# Fitting a nanobody to the PqqA binding protein

The nanobody studied here covers a largely helical surface of the PqqA binding protein from Pseudomonadota. Hydrophobic side chains mix with polar ones there, and an adjoining loop exposes its backbone. All structures and outcomes are computed rather than measured, with each effect resting on how a structure prediction rates the interface.

Target: MNGPSLATTVVPRVGAGFRLQWEPAQDAHVLLYPEGMVKLNPSAGEIMKRCDGERSLGAIVNELETVFNAQGLHGDVEAFVRMAGQQRWLQWD

Starting binder: QLQLVESGGGLVQAGGSMRLSCAASRNIALDTVGWHRQAPGKQRELVAKIYSTSTDYADSVKGRFTISRDNTKNTVYLQMNSLKVEDTAVYYCAAEDWLTNPLYWGQGTQVTVSS

This is the structural model for those sequences.
């Protein structure tokens, strides 16, 4: 379901009940929760590790555009953040 | 949907160089993109992949092939140096959508290395 866009000023953080962790054996970030874990693909991991409750969505997008030497990532990052919010992987006020 | 179009293949002498291009119909900066090849009578094999800022290569091409990405052009390249007759194959570009995970393939481009 495509809702209204998220404000660039939202400040996402890893949701209650989840812990983001780097897993060297899997060469990937994972989200740990009581019943299991979610293995994140590389780009999802790069987004999630910047969701620290201090960086705004706009700041996260700016950092990722630098890291990937790319432009126009706002829509993709917002779509991920929204989906992650629906899954409670992320939360914001 | 994602469309991928390979180009740059052709005939080249052993020891020569060639660059393949894979043009995408949308931004692929966040996707995993790879080059695969299929020689006559053989199974398709991964040659190189690029994801985030990382790359992986098949042992048979390490040091000779380089994968790179130009996100301003939605294009992934395979630079092939020191080509050998055994590199002869149809080369395919494949991309995995990073968010939804379907895998998309190009139509392939023939690379023929003559001795």
């Amino acid at each position: 379901m495509n809702g209204p866009s998220l404000a660039t000023t939202v400040v996402p953080r890893v949701g209650a009940g989840f812990r983001l962790q780097w897993e060297p054996a899997q060469d990937a970030h994972v989200l740990l929760y009581p019943e299991g874990m979610v293995k994140l693909n590389p780009s999802a991991g790069e987004i999630m590790k910047r969701c620290d409750g201090e960086r705004s969505l706009g700041a996260i997008v700016n950092e990722l555009e630098t890291v990937f030497n790319a432009q126009g990532l706002h829509g993709d990052v917002e779509a991920f953040v929204r989906m992650a919010g629906q899954q409670r992987w992320l939360q914001w006020d | 949907q994602l469309q991928l179009v390979e180009s740059g293949g052709g005939l080249v002498q052993a020891g020569g160089s060639m660059r393949l291009s894979c043009a995408a119909s949308r931004n692929i900066a966040l996707d995993t993109v790879g080059w695969h090849r299929q020689a006559p009578g053989k199974q398709r094999e991964l040659v190189a992949k690029i994801y985030s800022t990382s790359t992986d290569y098949a042992d048979s091409v390490k040091g000779r092939f380089t994968i790179s990405r130009d996100n301003t052009k939605n294009t992934v390249y395979l630079q092939m140096n020191s080509l050998k007759v055994e590199d002869t194959a149809v080369y395919y570009c494949a991309a995995e959508d990073w968010l939804t995970n379907p895998l998309y393939w190009g139509q392939g481009t023939q690379v023929t290395v003559s001795s």

Residues are numbered sequentially along each chain, not by an antibody scheme. Every swap is made in the binder, whose binding loops are CDR1, CDR2 and CDR3. Each mutant is compared with the best design so far, and only improvements carry forward.

## CDR1 and CDR2 around target Phe68

Binder Ser52 rests against target Phe68. Does Ser52 to Lys make a stronger binder or a weaker one?

Result: A weaker one, as modelled. Lysine adds contact with target Val67, and binder Tyr51 gains contacts too, but binder Leu30 and Trp98 lose target Asp76 and Ala44, respectively. The longer side chain may shift the fit.

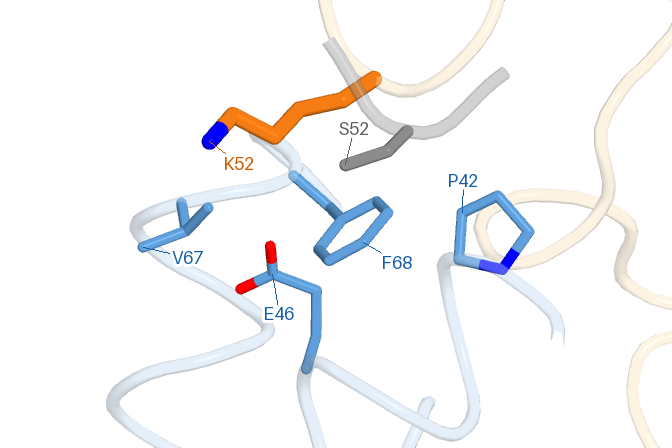
Ser52 to Lys near target Val67 and Phe68, with the old side chain gray, the new one orange and target residues blue. Here and below, any dashes link polar atoms that lie close in one sampled model; the description keeps to bonds found in a majority of the models.

Binder Ala29 only grazes target Phe68, Ala70 and Leu73. Is Ala29 to Leu a good idea or a bad one?

Result: A bad one; predicted binding drops sharply. No reliable pose emerges, perhaps because leucine needs more room than this spot offers.

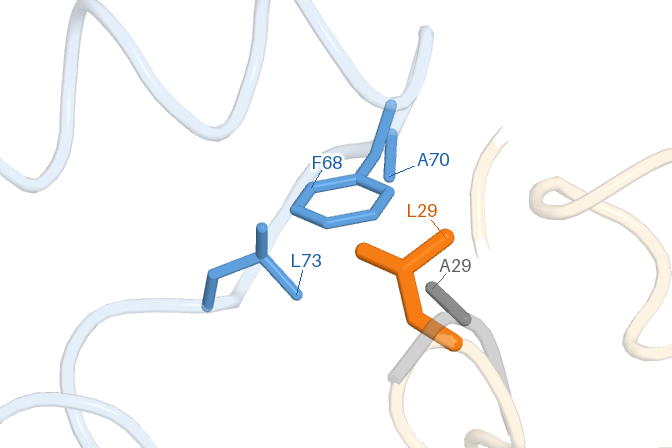
Ala29 to Leu, overlaid on the earlier pose, near target Phe68, Ala70 and Leu73.

Binder Leu30 sits among target Ser43, Phe68, Leu73 and Asp76, its backbone hydrogen-bonded to Ser43. Does Leu30 to Asn weaken binding?

Result: Yes, it is predicted to. The binder's placement becomes uncertain, and a polar amide probably suits this oily patch poorly.

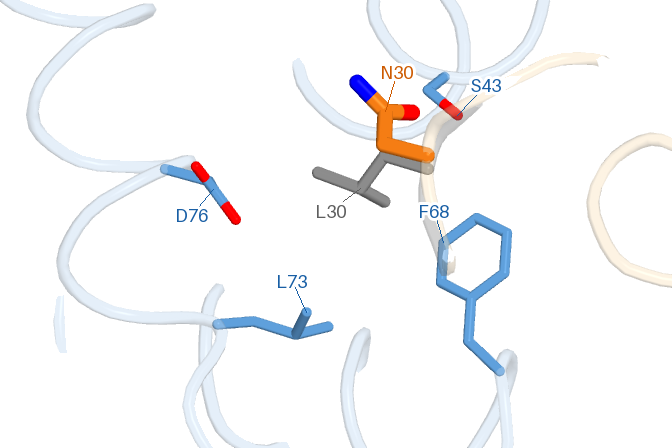
Leu30 to Asn, overlaid on the earlier pose, near target Ser43, Phe68 and Leu73.

## Along CDR3

Binder Pro102 has no consistent contact with the target. Will the target be held less tightly after Pro102 to Glu?

Result: No, about equally tightly in the prediction. Glutamate finds no steady partner either, so proline stays.

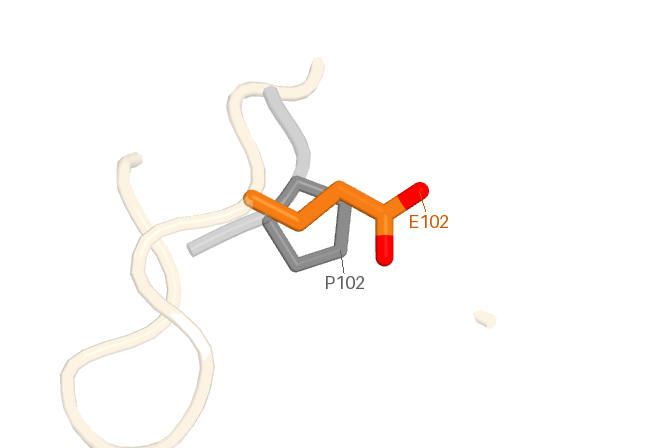
Pro102 to Glu, with no target residue close enough to draw.

Binder Leu99 leans on target Phe80. Gain, loss or no change from Leu99 to Pro?

Result: A predicted loss. The complex has no dependable pose, possibly because proline constrains the loop and lacks leucine's reach.

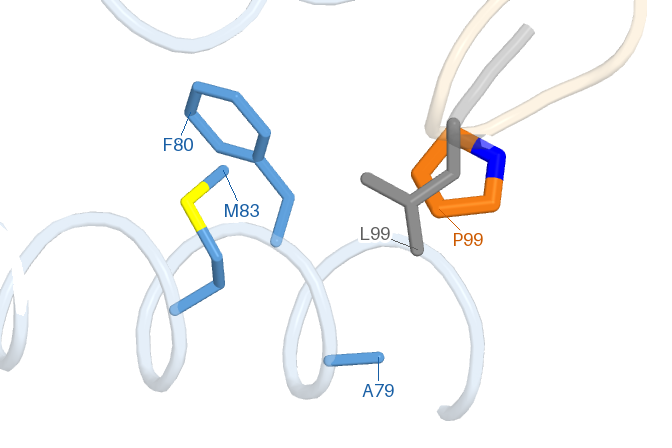
Leu99 to Pro near target Ala79, Phe80 and Met83.

## The target's loop and neighboring helices

Binder Asn27 hydrogen-bonds to the backbone of target Gln71. Is the Asn27 to Asp mutant a stronger binder or a weaker one?

Result: A much weaker one, by prediction, with no trustworthy pose. Aspartate keeps the shape but adds a charge and cannot donate a hydrogen bond, either of which could matter.

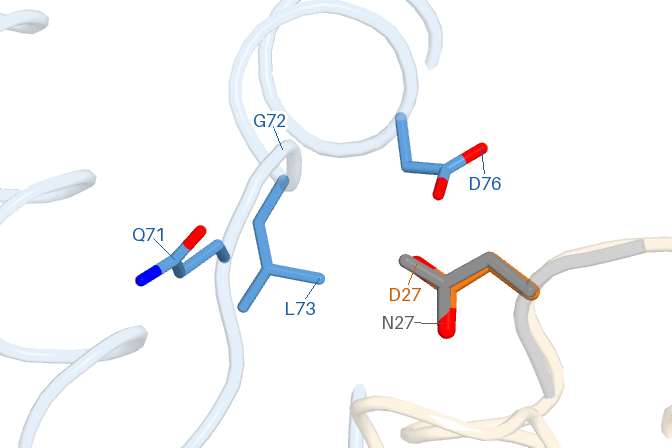
Asn27 to Asp, overlaid on the earlier pose, near target Gln71 and Asp76.

Binder Tyr51 lies against target Pro42. Tyr51 to His: good idea or bad idea?

Result: Good idea; predicted affinity rises, and His51 is carried forward. It keeps target Pro42, adds Phe68, and hydrogen-bonds to both the backbone and side chain of Ser43. Binder Ser52 and framework Asn71 also gain bonds to the target backbone at Val67 and Asn69, respectively. The smaller polar ring probably lets the surfaces settle together.

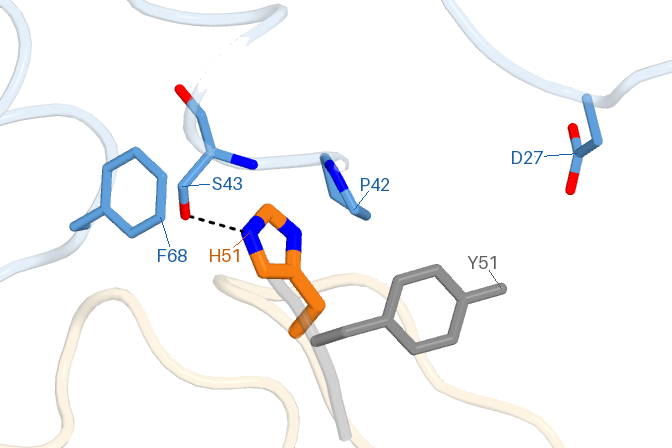
Tyr51 to His near target Pro42, Ser43 and Phe68.

Binder Thr53 just brushes target Val67. Does Thr53 to Trp weaken binding?

Result: Yes, severely, in the model. No convincing pose remains, which suggests that the bulky ring is hard to accommodate.

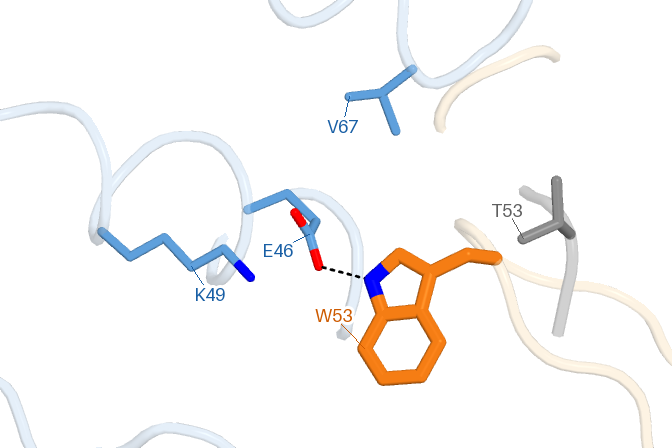
Thr53 to Trp near target Glu46, Lys49 and Val67.

Binder His51 now engages target Pro42, Ser43 and Phe68. Will the target be bound less tightly after His51 to Leu?

Result: Yes, far less tightly, as computed. Leucine retains only target Pro42. Being smaller than tyrosine is apparently not enough without histidine's hydrogen bonds.

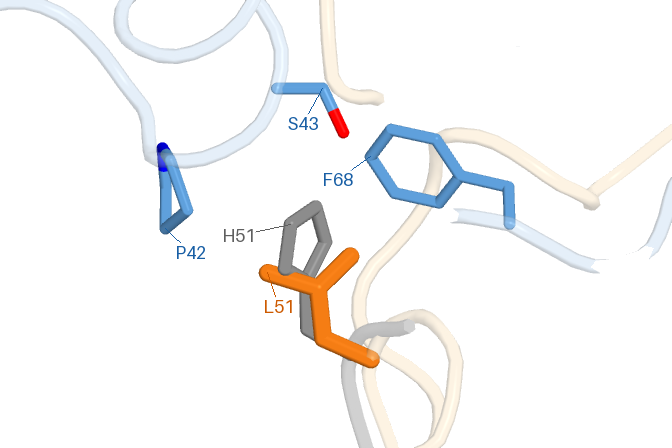
His51 to Leu near target Pro42, Ser43 and Phe68.

Binder Leu99 still meets target Phe80. Does Leu99 to Tyr bring a gain, a loss or no change?

Result: A large predicted loss, with the pose unresolved. Taken with the proline mutant, this suggests a preference for leucine's size and flexibility.

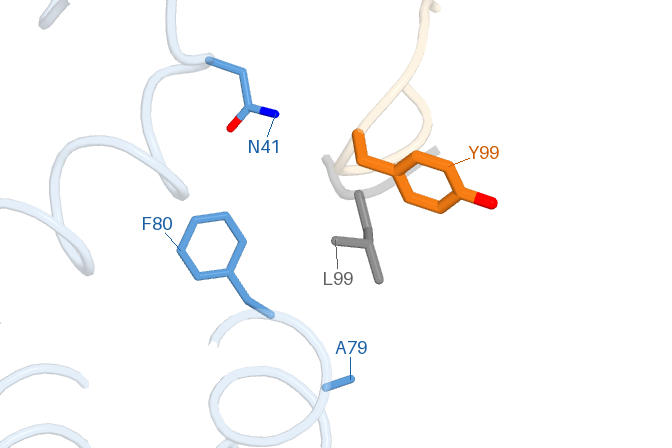
Leu99 to Tyr, overlaid on the earlier pose, near target Asn41, Ala79 and Phe80.

Binder Ser52 touches target Phe68 and now bonds to the backbone of Val67. Does Ser52 to Met give a stronger binder or a weaker one?

Result: A far weaker one is predicted. Methionine reaches target Pro42, Ser43, Glu46 and Phe68 but forfeits the hydrogen bond. Among other shifts, binder Leu30 and His51 both lose target Phe68, so the new contacts may displace more useful ones.

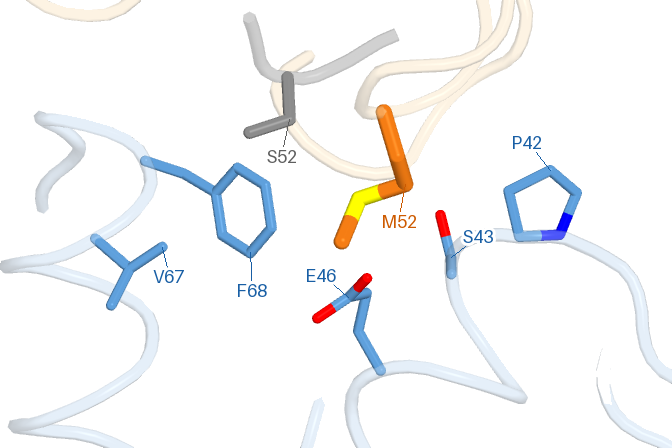
Ser52 to Met near target Pro42, Ser43, Glu46 and Phe68.

Return to binder Asn27 and its bond to the backbone of target Gln71. Is Asn27 to Thr a good idea or a bad one?

Result: A bad one; modelled binding falls steeply. Threonine merely skims target Asp76, and binder His51, Ser52 and Asn71 each lose a bond to the target backbone. Asparagine may help seat the whole binder.

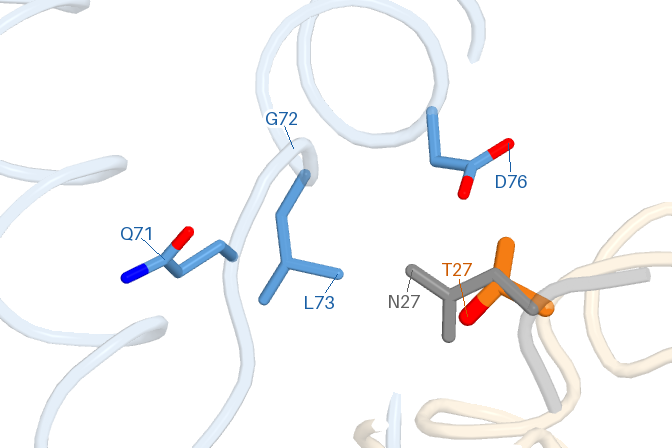
Asn27 to Thr near target Gln71 and Asp76.

## The hydrophobic patch and its rim

Binder Leu30 contacts target Ser43, Phe68, Leu73 and Asp76. Does Leu30 to Phe weaken binding?

Result: Yes, predicted binding declines. Phenylalanine keeps all those contacts and adds target Ile47 and Val77, so the contacts alone do not explain the loss.

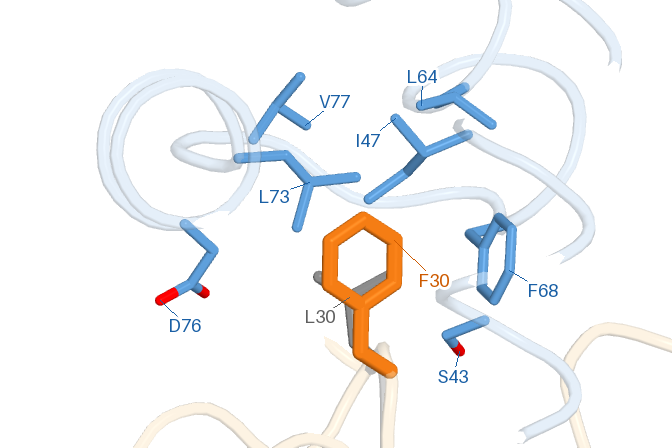
Leu30 to Phe near target Ile47, Phe68, Leu73 and Val77.

Binder Ala29 sits at the fringe of target Phe68, Ala70 and Leu73. Will Ala29 to Pro loosen the grip?

Result: Yes, looser binding is expected. Proline presses on target Ala70, but binder Asn71 loses that contact and binder Asn27 loses its bond to target Gln71. The rigid ring may distort CDR1.

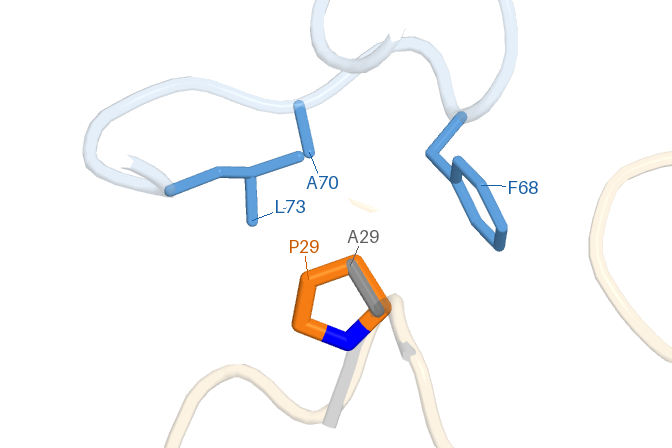
Ala29 to Pro near target Phe68, Ala70 and Leu73.

With His51 beside it, binder Ser52 bonds to target Val67 and touches Phe68. Gain, loss or no change from Ser52 to Lys in this setting?

Result: A large computed loss. Lysine touches both residues without the hydrogen bond, binder His51 loses its bonds to target Ser43, and binder Leu30 loses target Asp76. The swap probably costs more now because there is more to disrupt.

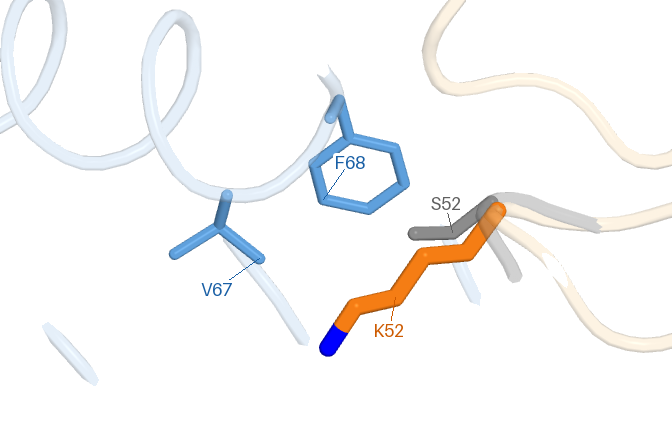
Ser52 to Lys near target Val67 and Phe68.

Binder Ala29 still makes only glancing contact with target Phe68, Ala70 and Leu73. Is the Ala29 to Phe mutant stronger or weaker?

Result: Much weaker in the prediction, with no clear pose. Leucine, proline and phenylalanine all fall short here, suggesting that space is limited.

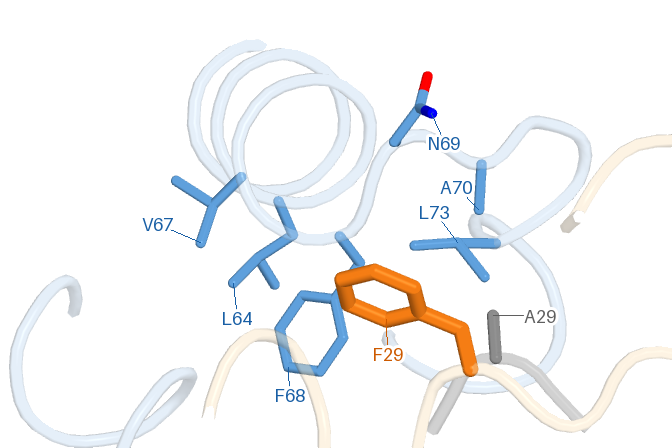
Ala29 to Phe, overlaid on the earlier pose, near target Phe68, Ala70 and Leu73.

Binder Trp98 lies against target Ser43, Ile47, Asp76 and Phe80, its backbone bonded to Asn41. Trp98 to Phe: good idea or bad idea?

Result: Good idea; predicted affinity rises greatly, and Phe98 joins the best design so far. It gives up target Ile47 but keeps the rest. Binder Leu99 gains target Ala79, and binder Asn101 now hydrogen-bonds to target Asn41. The smaller ring may let CDR3 sit closer.

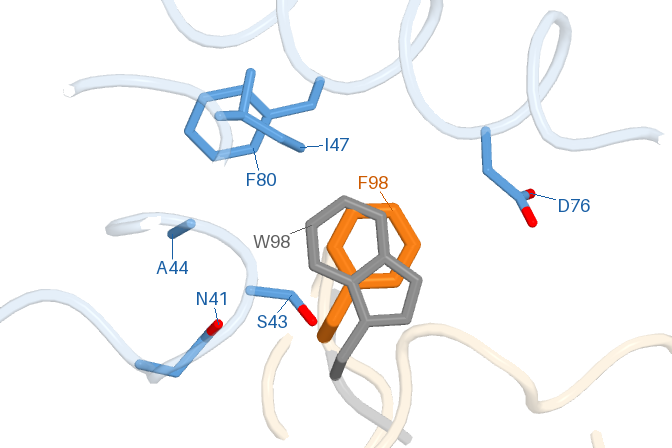
Trp98 to Phe near target Asn41, Ser43, Ile47, Asp76 and Phe80.

Binder Leu30 remains nestled among target Ser43, Phe68, Leu73 and Asp76. Does Leu30 to Met weaken binding?

Result: No, modelled binding looks about the same, and leucine stays. Methionine trades target Asp76 for Ile47 and Val77. A flexible hydrophobic chain seems an adequate substitute.

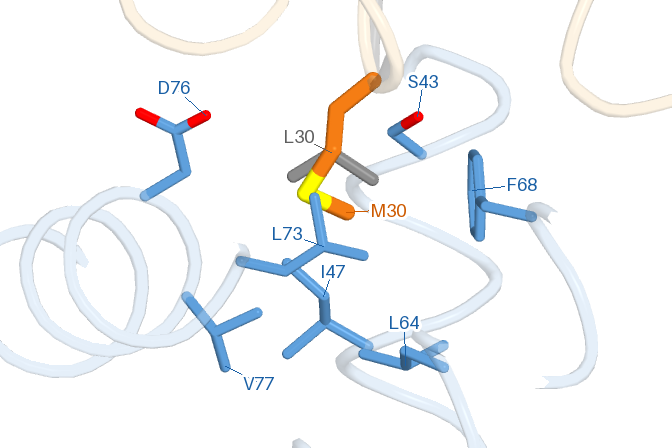
Leu30 to Met near target Ile47, Phe68, Leu73 and Val77.

Binder Pro102 still lacks a steady target partner. Will the target be bound less tightly after Pro102 to Leu?

Result: No, more tightly by prediction, and the swap is kept. Leucine has no lasting target contact either, but binder Phe98 gains target Ile47. The benefit may come indirectly through loop shape, although glutamate brought none in the starting design.

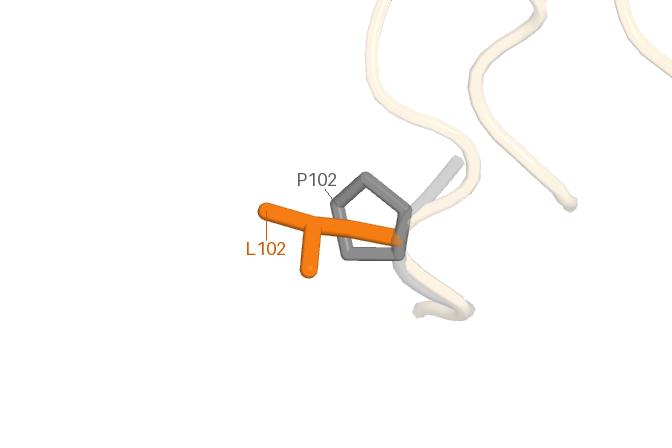
Pro102 to Leu, with no target residue close enough to draw.

## The whole interface

The best design overall combines Tyr51 to His, Trp98 to Phe and Pro102 to Leu, and is predicted to bind far better than the start.

Final binder: QLQLVESGGGLVQAGGSMRLSCAASRNIALDTVGWHRQAPGKQRELVAKIHSTSTDYADSVKGRFTISRDNTKNTVYLQMNSLKVEDTAVYYCAAEDFLTNLLYWGQGTQVTVSS

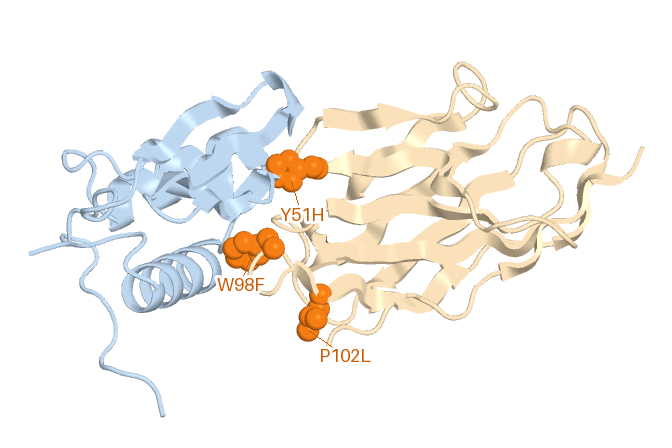
The final complex, with the target pale blue, the binder pale orange and the changed side chains as orange spheres.

The predictions favor moderately sized hydrophobic side chains in the binder: leucine or methionine at 30 against target Phe68 and Leu73, phenylalanine at 98 against target Ile47 and Phe80, and leucine at 99 against target Ala79, Phe80 and Met83. Away from the contact surface, they prefer leucine at 102.

They also favor well-placed hydrogen bonds, from binder His51 to target Ser43, from binder Asn101 to target Asn41, and from binder Ser52 and Asn71 to the target backbone between Val67 and Asn69. Binder Ala29 is best left small, and binder Asn27 outperforms both replacements, although its bond is not among the final contacts.

In the binder, the predictions discourage long side chains at 52, bulky rings at 29, 30, 53 and 99, proline at 29 or 99, and a polar amide at 30.